Side-chain swaps in an antibody against Variola virus glutaredoxin-2

The binder covers a mixed surface on Variola virus glutaredoxin-2: a helix rich in glutamates, the loop leading into it, a histidine on a nearby strand, and further loops with aromatic, aliphatic and polar side chains. The binder is an antibody Fv with a heavy chain (HC) and a light chain (LC). None of these designs has been made or tested, so structures and binding effects alike are predictions.

Target sequence: MKNVLIIFGKPYCSICENVSEAVEELKSEYDILHVDILSFFLKDGDSSMLGDVKRGTLIGNFAAHLSNYIVSIFKYNPQTKQMAFVDINKSLDFTKTDKSLVNLEILKSEIEKANYGVWPPVTE

Starting binder: VH: QVQLVQSGAEVKKPGASVKVSCKASGYTFTFIFVHWVRQAPGQGLEWMGYIFVDLGIAKYAQNFQDRVTMTRDTSISTAYMELSRLRSDDTAVYYCARNSAETDDFWLMGYWGQGTTVTVSS VL: DIVMSQSPSSLSASVGDRVTITCKSSQSLKAFRNGGSYLAWYQQKPGKSPKLLIYWASNRASGVPDRFSGSGSGTDFTLTISSLQPEDFATYYCQQEYSGFTFGQGTKLEIK

Predicted starting complex, target first:
């Protein structure tokens, strides 16, 4: 069973769309779940790959990172039901304006080194 | 509502540089992209580049890459565009524009400054 | 580079008329997952800054009257003004954000 990459974004976010498109290049290695914040918080979204992960945990962790991340990525292990934060900001190149704004080699490295159960501190 | 106020009109000679400022006032938010767009007399809109204010990282249109610098000073909520080696065909109105709080499209040009007229003549 | 072509370049119309302006891109502007397109419309009155009218091909910006509507997908887009008002005489620009930020050449709408 593949690990899941969860792309946490909103509709009509052009940067989010570019990130989602770029991350689809990794679908041979990961299952990709695109989470719409509004649908997910209202229990309308598809979360079948997440299993028993509590929606409240996802909402809380996403809210803590909104000021630092235009789009958030988590790695999820469906066997252990653990989540790992992936620091997508390290892979983003804002000198680009399409899906190439995501450096996939850097993103793959960040995914591989992301530790389950370790969350970045909330910064203010 | 965010308001963008630009610096005043400039008259320059060929070969000089011009630096235009764009100050934001009112309600602000994170993830700010400030675009610069110019319009020569009687012509259309031409995108010059943007600065991602949060990180100070800029992207320039290819036509301007060797002459333009975009910077910002977050302490006074101000973005800058500097165009060097001015030519007479750089005579234009220069606009700043930025993303609106009303959408999650951070590249969308939702708010516009009043424009700055730059005249380049010998 | 994505080229944006508007038609017509200029248009004369009377108050109350229905007006259609078209915009064609050299490449598809379709978004990956949500079915929208990376296309905006702006209105510019003489001596004034541009004003956002439509984003993502069909969404009206805040405060834009419902007589303005956008439609189209992929490469072909339309701005429609259903019943022209005196304040609508302006130049209209389409603009893509799929790759870079390219404007169409503009469509000038004049009083007949």
């Amino acid at each position: 069973m593949k690990n899941v990459l969860i792309i946490f974004g909103k509709p009509y976010c052009s940067i989010c769309e570019n990130v989602s498109e770029a991350v689809e290049e990794l679908k041979s290695e990961y299952d990709i779940l695109h989470v719409d914040i509004l649908s997910f918080f209202l229990k309308d979204g598809d979360s079948s790959m997440l299993g028993d992960v509590k929606r409240g945990t996802l909402i809380g962790n996403f809210a803590a990172h909104l000021s630092n991340y235009i789009v958030s990525i988590f790695k999820y292990n469906p066997q252990t039901k653990q989540m790992a934060f992936v620091d997508i900001n390290k892979s983003l190149d804002f000198t680009k304006t399409d899906k190439s704004l995501v450096n996939l080699e850097i993103l793959k490295s960040e995914i591989e080194k992301a530790n389950y159960g370790v969350w970045p501190p909330v910064t203010e | 509502q965010v308001q963008l106020v630009q610096s005043g009109a400039e008259v320059k000679k060929p070969g000089a540089s011009v630096k235009v400022s764009c100050k934001a006032s009112g309600y602000t938010f994170t993830f700010i992209f400030v675009h610069w767009v110019r319009q020569a007399p009687g012509q259309g809109l031409e995108w010059m580049g943007y600065i991602f204010v949060d990180l100070g990282i800029a992207k320039y249109a290819q036509n301007f890459q060797d002459r333009v610098t975009m910077t910002r000073d977050t302490s006074i909520s101000t973005a800058y565009m500097e165009l060097s080696r001015l030519r007479s065909d750089d005579t234009a109105v220069y606009y700043c524009a930025r993303n609106s709080a009303e959408t999650d499209d951070f590249w969308l040009m939702g708010y516009w400054g009043q424009g700055t007229t730059v005249t380049v003549s010998s | 580079d994505i080229v944006m072509s508007q038609s017509p370049s200029s248009l004369s119309a009377s108050v109350g008329d229905r007006v259609t302006i078209t915009c064609k891109s050299s490449q598809s502007l379709k978004a990956f997952r949500n079915g929208g397109s990376y296309l905006a419309w702006y209105q510019q009155k003489p001596g004034k800054s541009p004003k956002l009218l439509i984003y993502w091909a069909s969404n009206r910006a805040s405060g834009v009257p419902d007589r303005f509507s956008g439609s189209g997908s992929g490469t072909d887009f339309t701005l429609t003004i259903s019943s022209l008002q005196p304040e609508d005489f302006a130049t209209y620009y389409c603009q893509q954000e799929y790759s870079g930020f390219t404007f169409g050449q503009g469509t000038k709408l004049e009083i007949k």

Numbering runs sequentially along each chain, not by an antibody scheme. Residues without an HC or LC label belong to the target. Each mutant is built on and compared with the baseline, the best design so far.

Mutant 1. What LC Y38R does to predicted binding is probably to weaken it. LC Y38, in CDR-L1, rests against S14 and E17 on the target helix, while the arginine finds no steady partner. The binder shifts, separating HC F106 from C13 and LC W56 from S14, so the cost seems to spread beyond the swapped residue.

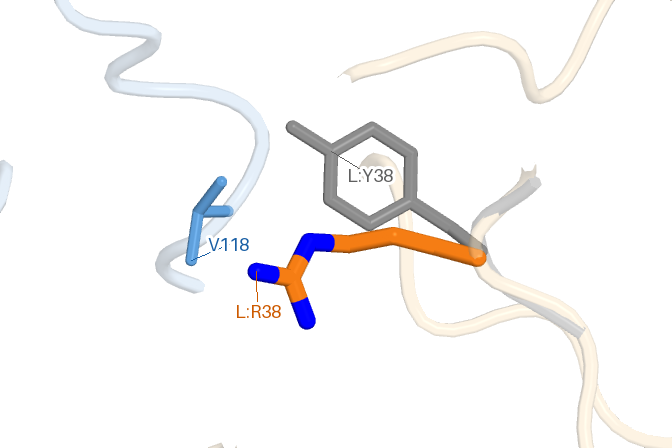
LC Y38R and target V118, with the old binder overlaid on the new pose, the old side chain gray, the new one orange and the target blue. Throughout, dashed lines are the polar contacts of just the one model drawn; the discussion ignores those that don't recur across predictions.

Mutant 2. HC F31N is a probable regression in modelled binding. The CDR-H1 phenylalanine lies along S67, N68, Y69 and I70, whereas asparagine touches only I70. Contacts rearrange elsewhere too, and LC R33 loses its salt bridge to E17. A small amide presumably cannot cover this loop as a broad ring does.

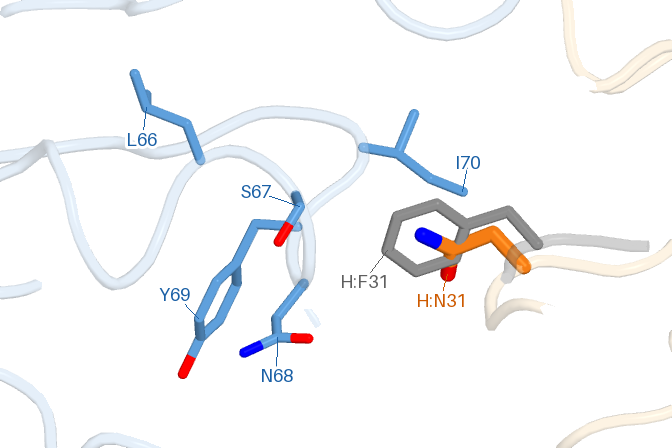
HC F31N beside target residues L66 to I70.

Mutant 3. HC D104G is predicted to give a far poorer binder than the baseline. The CDR-H3 aspartate sits against K10, but the mutant cannot be placed reliably on the target. Glycine removes a negative charge beside that lysine and may also loosen the binder's loop.

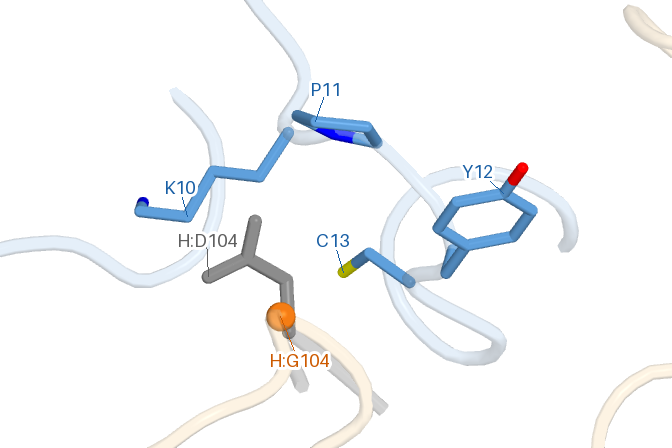
HC D104G with target K10, P11, Y12 and C13.

Mutant 4. HC W107S is a large loss for computed binding. This CDR-H3 tryptophan spans S14 and I15 on the helix and T97 on a separate loop. No trustworthy pose emerges with serine, which is probably too small to bridge those surfaces.

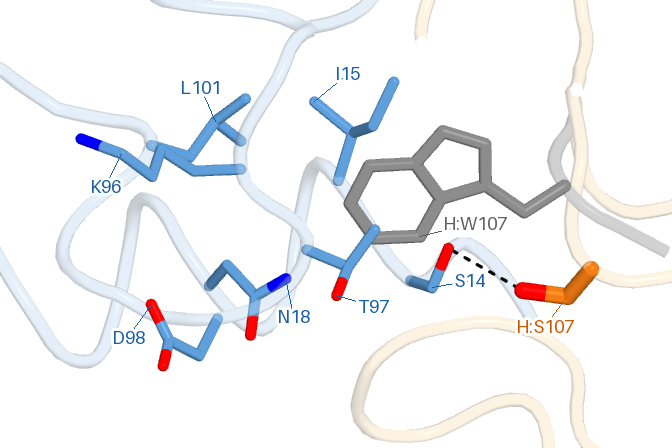
HC W107S among target residues including S14, I15 and T97.

Mutant 5. With HC F31S in place, binding is expected to be far weaker than for the baseline. The ring that covers S67 through I70 is gone, and the binder's position becomes uncertain. Together with the asparagine mutant, this suggests that the site needs a large nonpolar face.

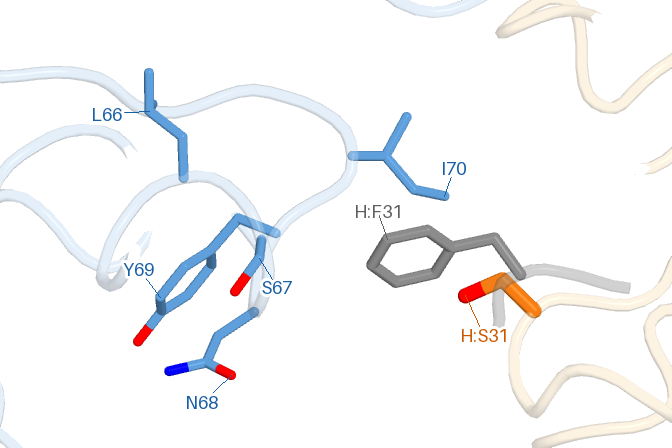
HC F31S next to target residues L66 to I70.

Mutant 6. Swap in LC F32T and the antibody ends up a much weaker binder in the prediction. The CDR-L1 phenylalanine lies across S20, E21 and E24, while threonine yields no dependable complex. Its short, branched side chain may not reach along the helix.

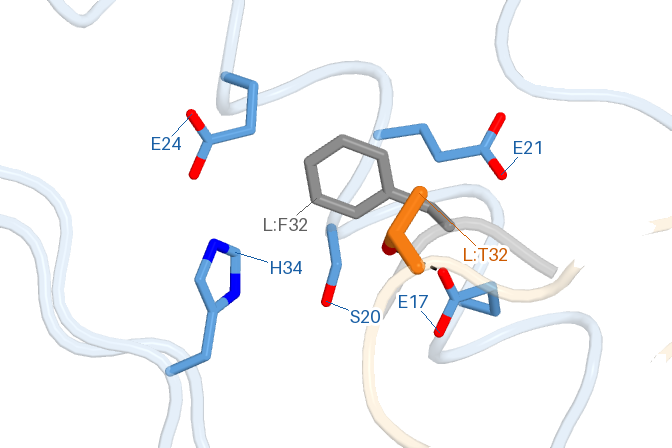
LC F32T with target E17, S20, E21, E24 and H34.

Mutant 7. The predicted effect of LC Y38S is to weaken binding sharply. Without the tyrosine against S14 and E17, the binder has no well-defined placement. Serine keeps a hydroxyl but probably holds it too far from the helix to help.

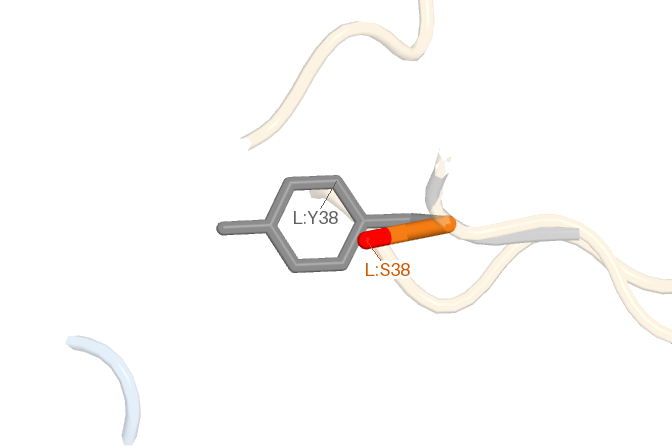
LC Y38S, with the old binder overlaid on the new pose and no target residue near enough to draw.

Mutant 8. LC G100Q marks a severe regression in computed binding. The CDR-L3 glycine hydrogen-bonds to T97 through its backbone, and glutamine leaves the pose unresolved. There may be no room for a side chain, or the loop may need a conformation that glycine adopts easily. The starting design remains the baseline.

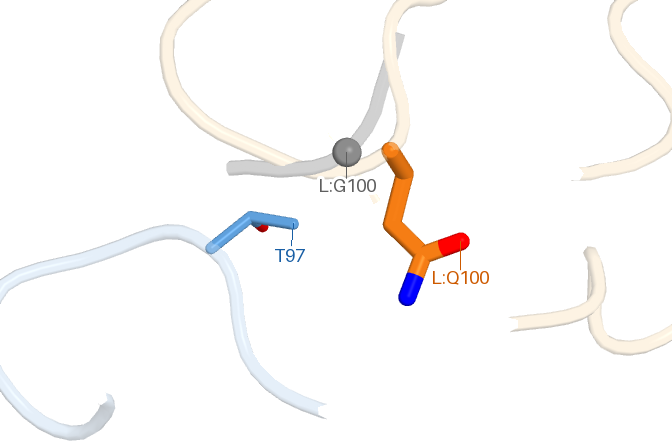
LC G100Q beside target T97.

Mutant 9. LC R33L is predicted to give a better binder, and it becomes the baseline. The CDR-L1 arginine forms a salt bridge with E17 and a hydrogen bond to the K10 backbone. Leucine gives up both, but keeps the backbone hydrogen bond to E17 and the contact with H34, and now touches S20. Next door, LC N34 gains a backbone hydrogen bond to E17. Exposed salt bridges often contribute little because water competes for the charges, so compact packing and a better-seated backbone may be worth more here.

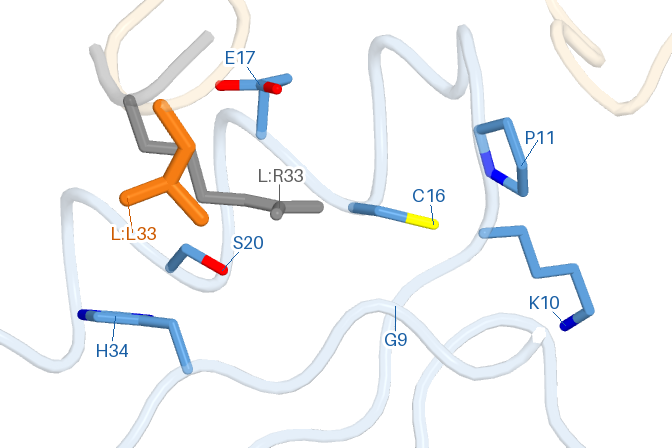
LC R33L among target residues including K10, E17, S20 and H34.

Mutant 10. LC Y38R, now made alongside LC L33, is a gain for predicted binding and is carried forward. Where tyrosine leans on S14 and E17, arginine hydrogen-bonds to N18 and to both the side chain and backbone of S14. This apparently outweighs the loss of hydrogen bonds from HC D105 to S14 and from LC S99 to D98. Mutant 1 differs only in having LC R33, so the value of this swap depends on its neighbour. Perhaps two arginines in this loop repel or crowd each other.

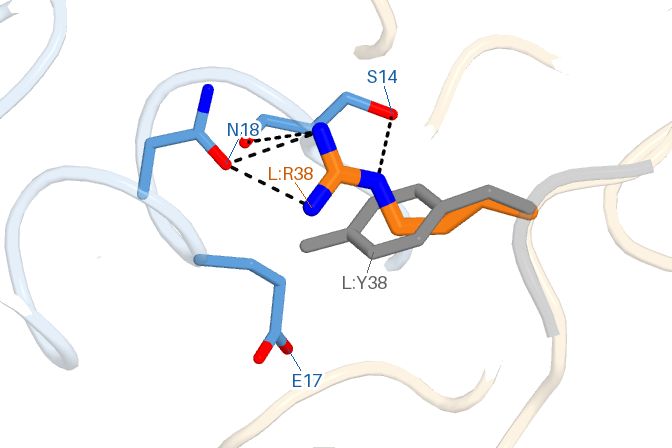
LC Y38R with target S14, E17 and N18.

Mutant 11. With LC Y98K in place, modelled binding is about the same, and the swap is not kept. The CDR-L3 tyrosine only grazes N18, E21, T97 and D98, and lysine brushes the same residues apart from E21. A positive charge so loosely engaged seems to gain little from nearby acids.

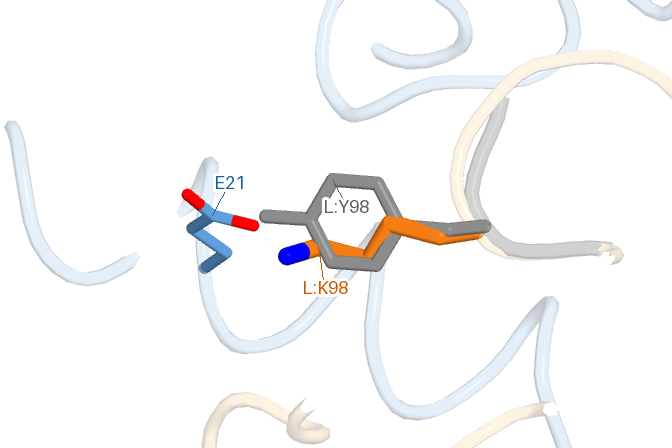
LC Y98K near target E21.

Mutant 12. Swap in HC F106P and predicted binding ends up slightly weaker. The CDR-H3 phenylalanine contacts K10, C13 and I70, while proline meets I15 instead. HC D105 loses its backbone hydrogen bond with Y12, but HC D104 gains a salt bridge to K10. Such compensation may explain why removing a large ring costs so little.

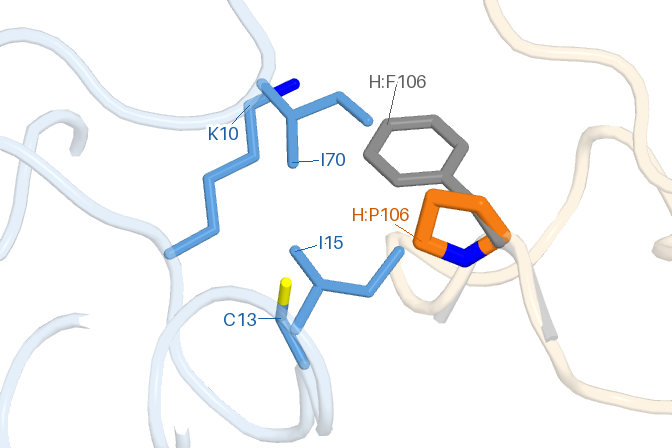
HC F106P with target K10, C13, I15 and I70.

Mutant 13. What LC F32Y does to computed binding is leave it as is, so phenylalanine stays. Tyrosine preserves the backbone hydrogen bond to E17 and the packing along S20, E21 and E24, and adds a hydrogen bond to E24. That bond may merely repay the cost of displacing water from both partners.

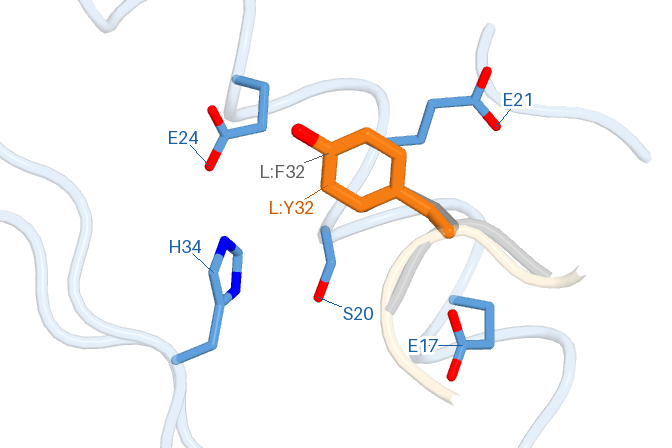
LC F32Y alongside target E17, S20, E21, E24 and H34.

Mutant 14. HC D105E brings no real change in predicted binding and is not kept. Both CDR-H3 acids pair with Y12 backbone to backbone. The longer glutamate also hydrogen-bonds to S14, but LC E97 loses its own bond to that serine. The target appears simply to trade partners.

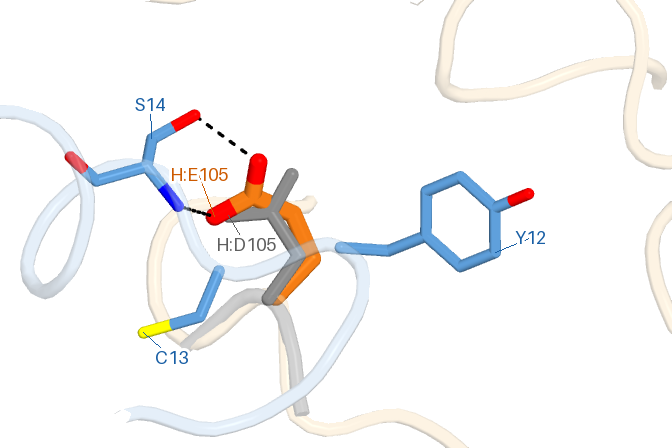
HC D105E with target Y12, C13 and S14.

Mutant 15. HC F52Y is expected to make a better binder, and it joins the baseline. Either ring at this CDR-H2 position rests against F94, and the added hydroxyl makes no hydrogen bond to the target. Elsewhere, LC W56 gains contact with C13, but that also happens in mutants that do not improve. The contacts do not explain this gain.

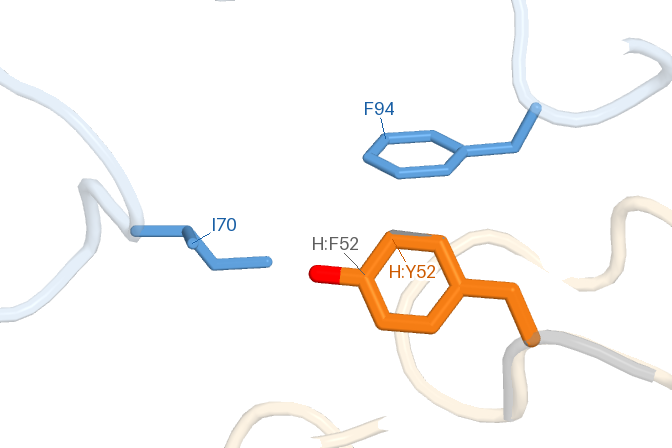
HC F52Y near target I70 and F94.

Mutant 16. LC L33R is a heavy loss for modelled binding. Leucine sits against S20 and H34 with its backbone bonded to E17, and restoring arginine leaves no credible pose. As in mutant 1, LC R33 and LC R38 occur together, which supports the inference that they are incompatible.

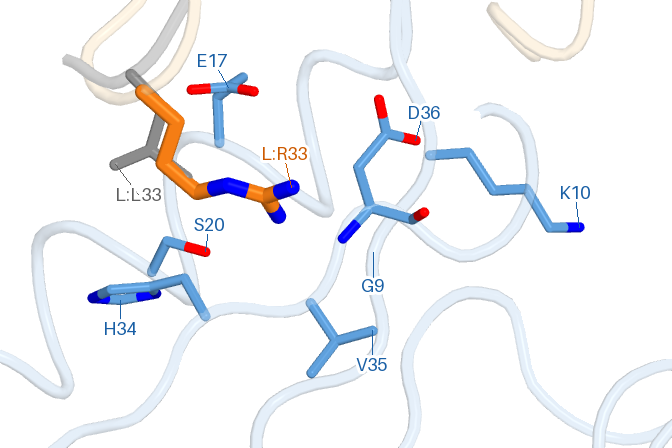
LC L33R among target residues including K10, E17, S20 and H34.

Mutant 17. With LC N34F in place, predicted binding is about level with the baseline, which stands. The CDR-L1 asparagine touches Y12, whereas phenylalanine reaches K10, P11, V35 and D36. Both keep the backbone hydrogen bond to E17. However, HC F106 leaves K10, LC L33 leaves S20 and HC D105 loses its bond with Y12, so gains and losses plausibly cancel.

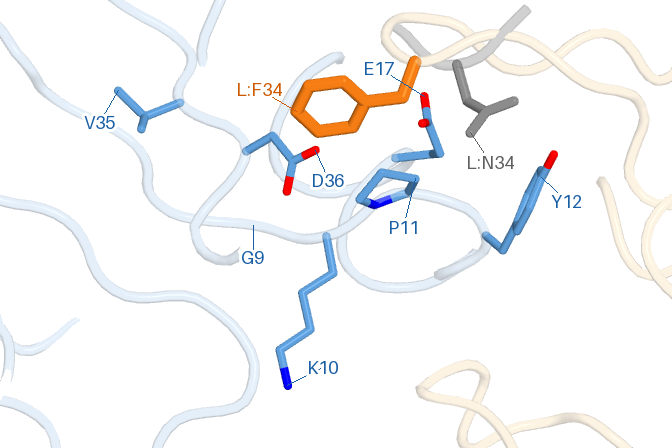
LC N34F among target residues including K10, P11, Y12, V35 and D36.

Mutant 18. Swap in LC F32Q and the antibody is predicted to bind much like the baseline, which is retained. Glutamine gives up the contacts with S20 and E24 and the backbone bond to E17, but lies against E21 and hydrogen-bonds to it. Reach may matter more than aromaticity here, although the shorter threonine was tried only on an earlier baseline.

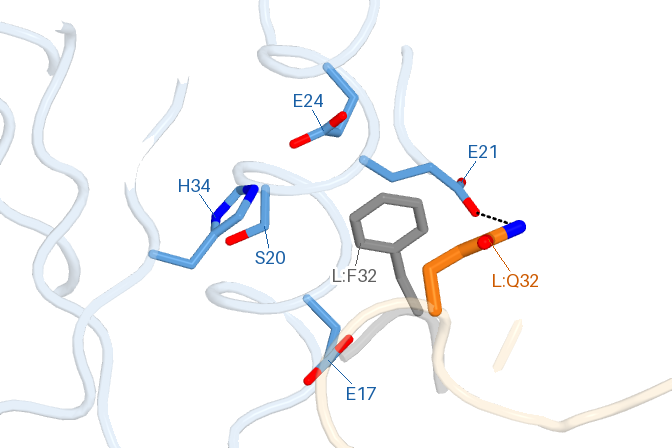
LC F32Q with target E17, S20, E21, E24 and H34.

The best design overall is mutant 15, which combines LC R33L/Y38R with HC F52Y. It is predicted to bind far better than the start, and its interface is modelled with confidence.

Final binder: VH: QVQLVQSGAEVKKPGASVKVSCKASGYTFTFIFVHWVRQAPGQGLEWMGYIYVDLGIAKYAQNFQDRVTMTRDTSISTAYMELSRLRSDDTAVYYCARNSAETDDFWLMGYWGQGTTVTVSS VL: DIVMSQSPSSLSASVGDRVTITCKSSQSLKAFLNGGSRLAWYQQKPGKSPKLLIYWASNRASGVPDRFSGSGSGTDFTLTISSLQPEDFATYYCQQEYSGFTFGQGTKLEIK

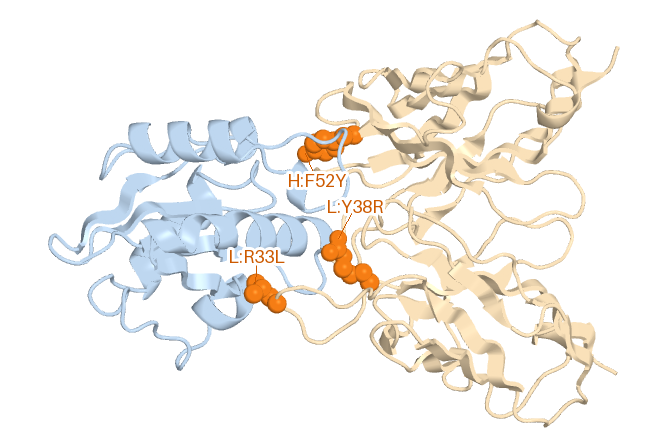
The whole final complex, with the target pale blue, the binder pale orange and the side chains changed by LC R33L/Y38R and HC F52Y as orange spheres.

On the heavy chain, the predictions favor large aromatic side chains: HC F31 on the loop around Y69, HC W107 between the helix and T97, and tyrosine over phenylalanine at HC 52 beside F94. They also favor keeping HC D104 against K10 and, more mildly, HC F106 near I70.

On the light chain, they favor leucine at LC 33 against S20 and H34, paired with arginine at LC 38 to bond with S14 and N18. LC 32 accepts phenylalanine, tyrosine or glutamine along the acidic helix, and LC 100 is best left as glycine beside T97. Extra contacts from LC 34 or HC 105 bring no predicted benefit. The choices to avoid are small side chains at HC 31, HC 107, LC 32 and LC 38, glycine at HC 104, bulk at LC 100, and arginine at both LC 33 and LC 38.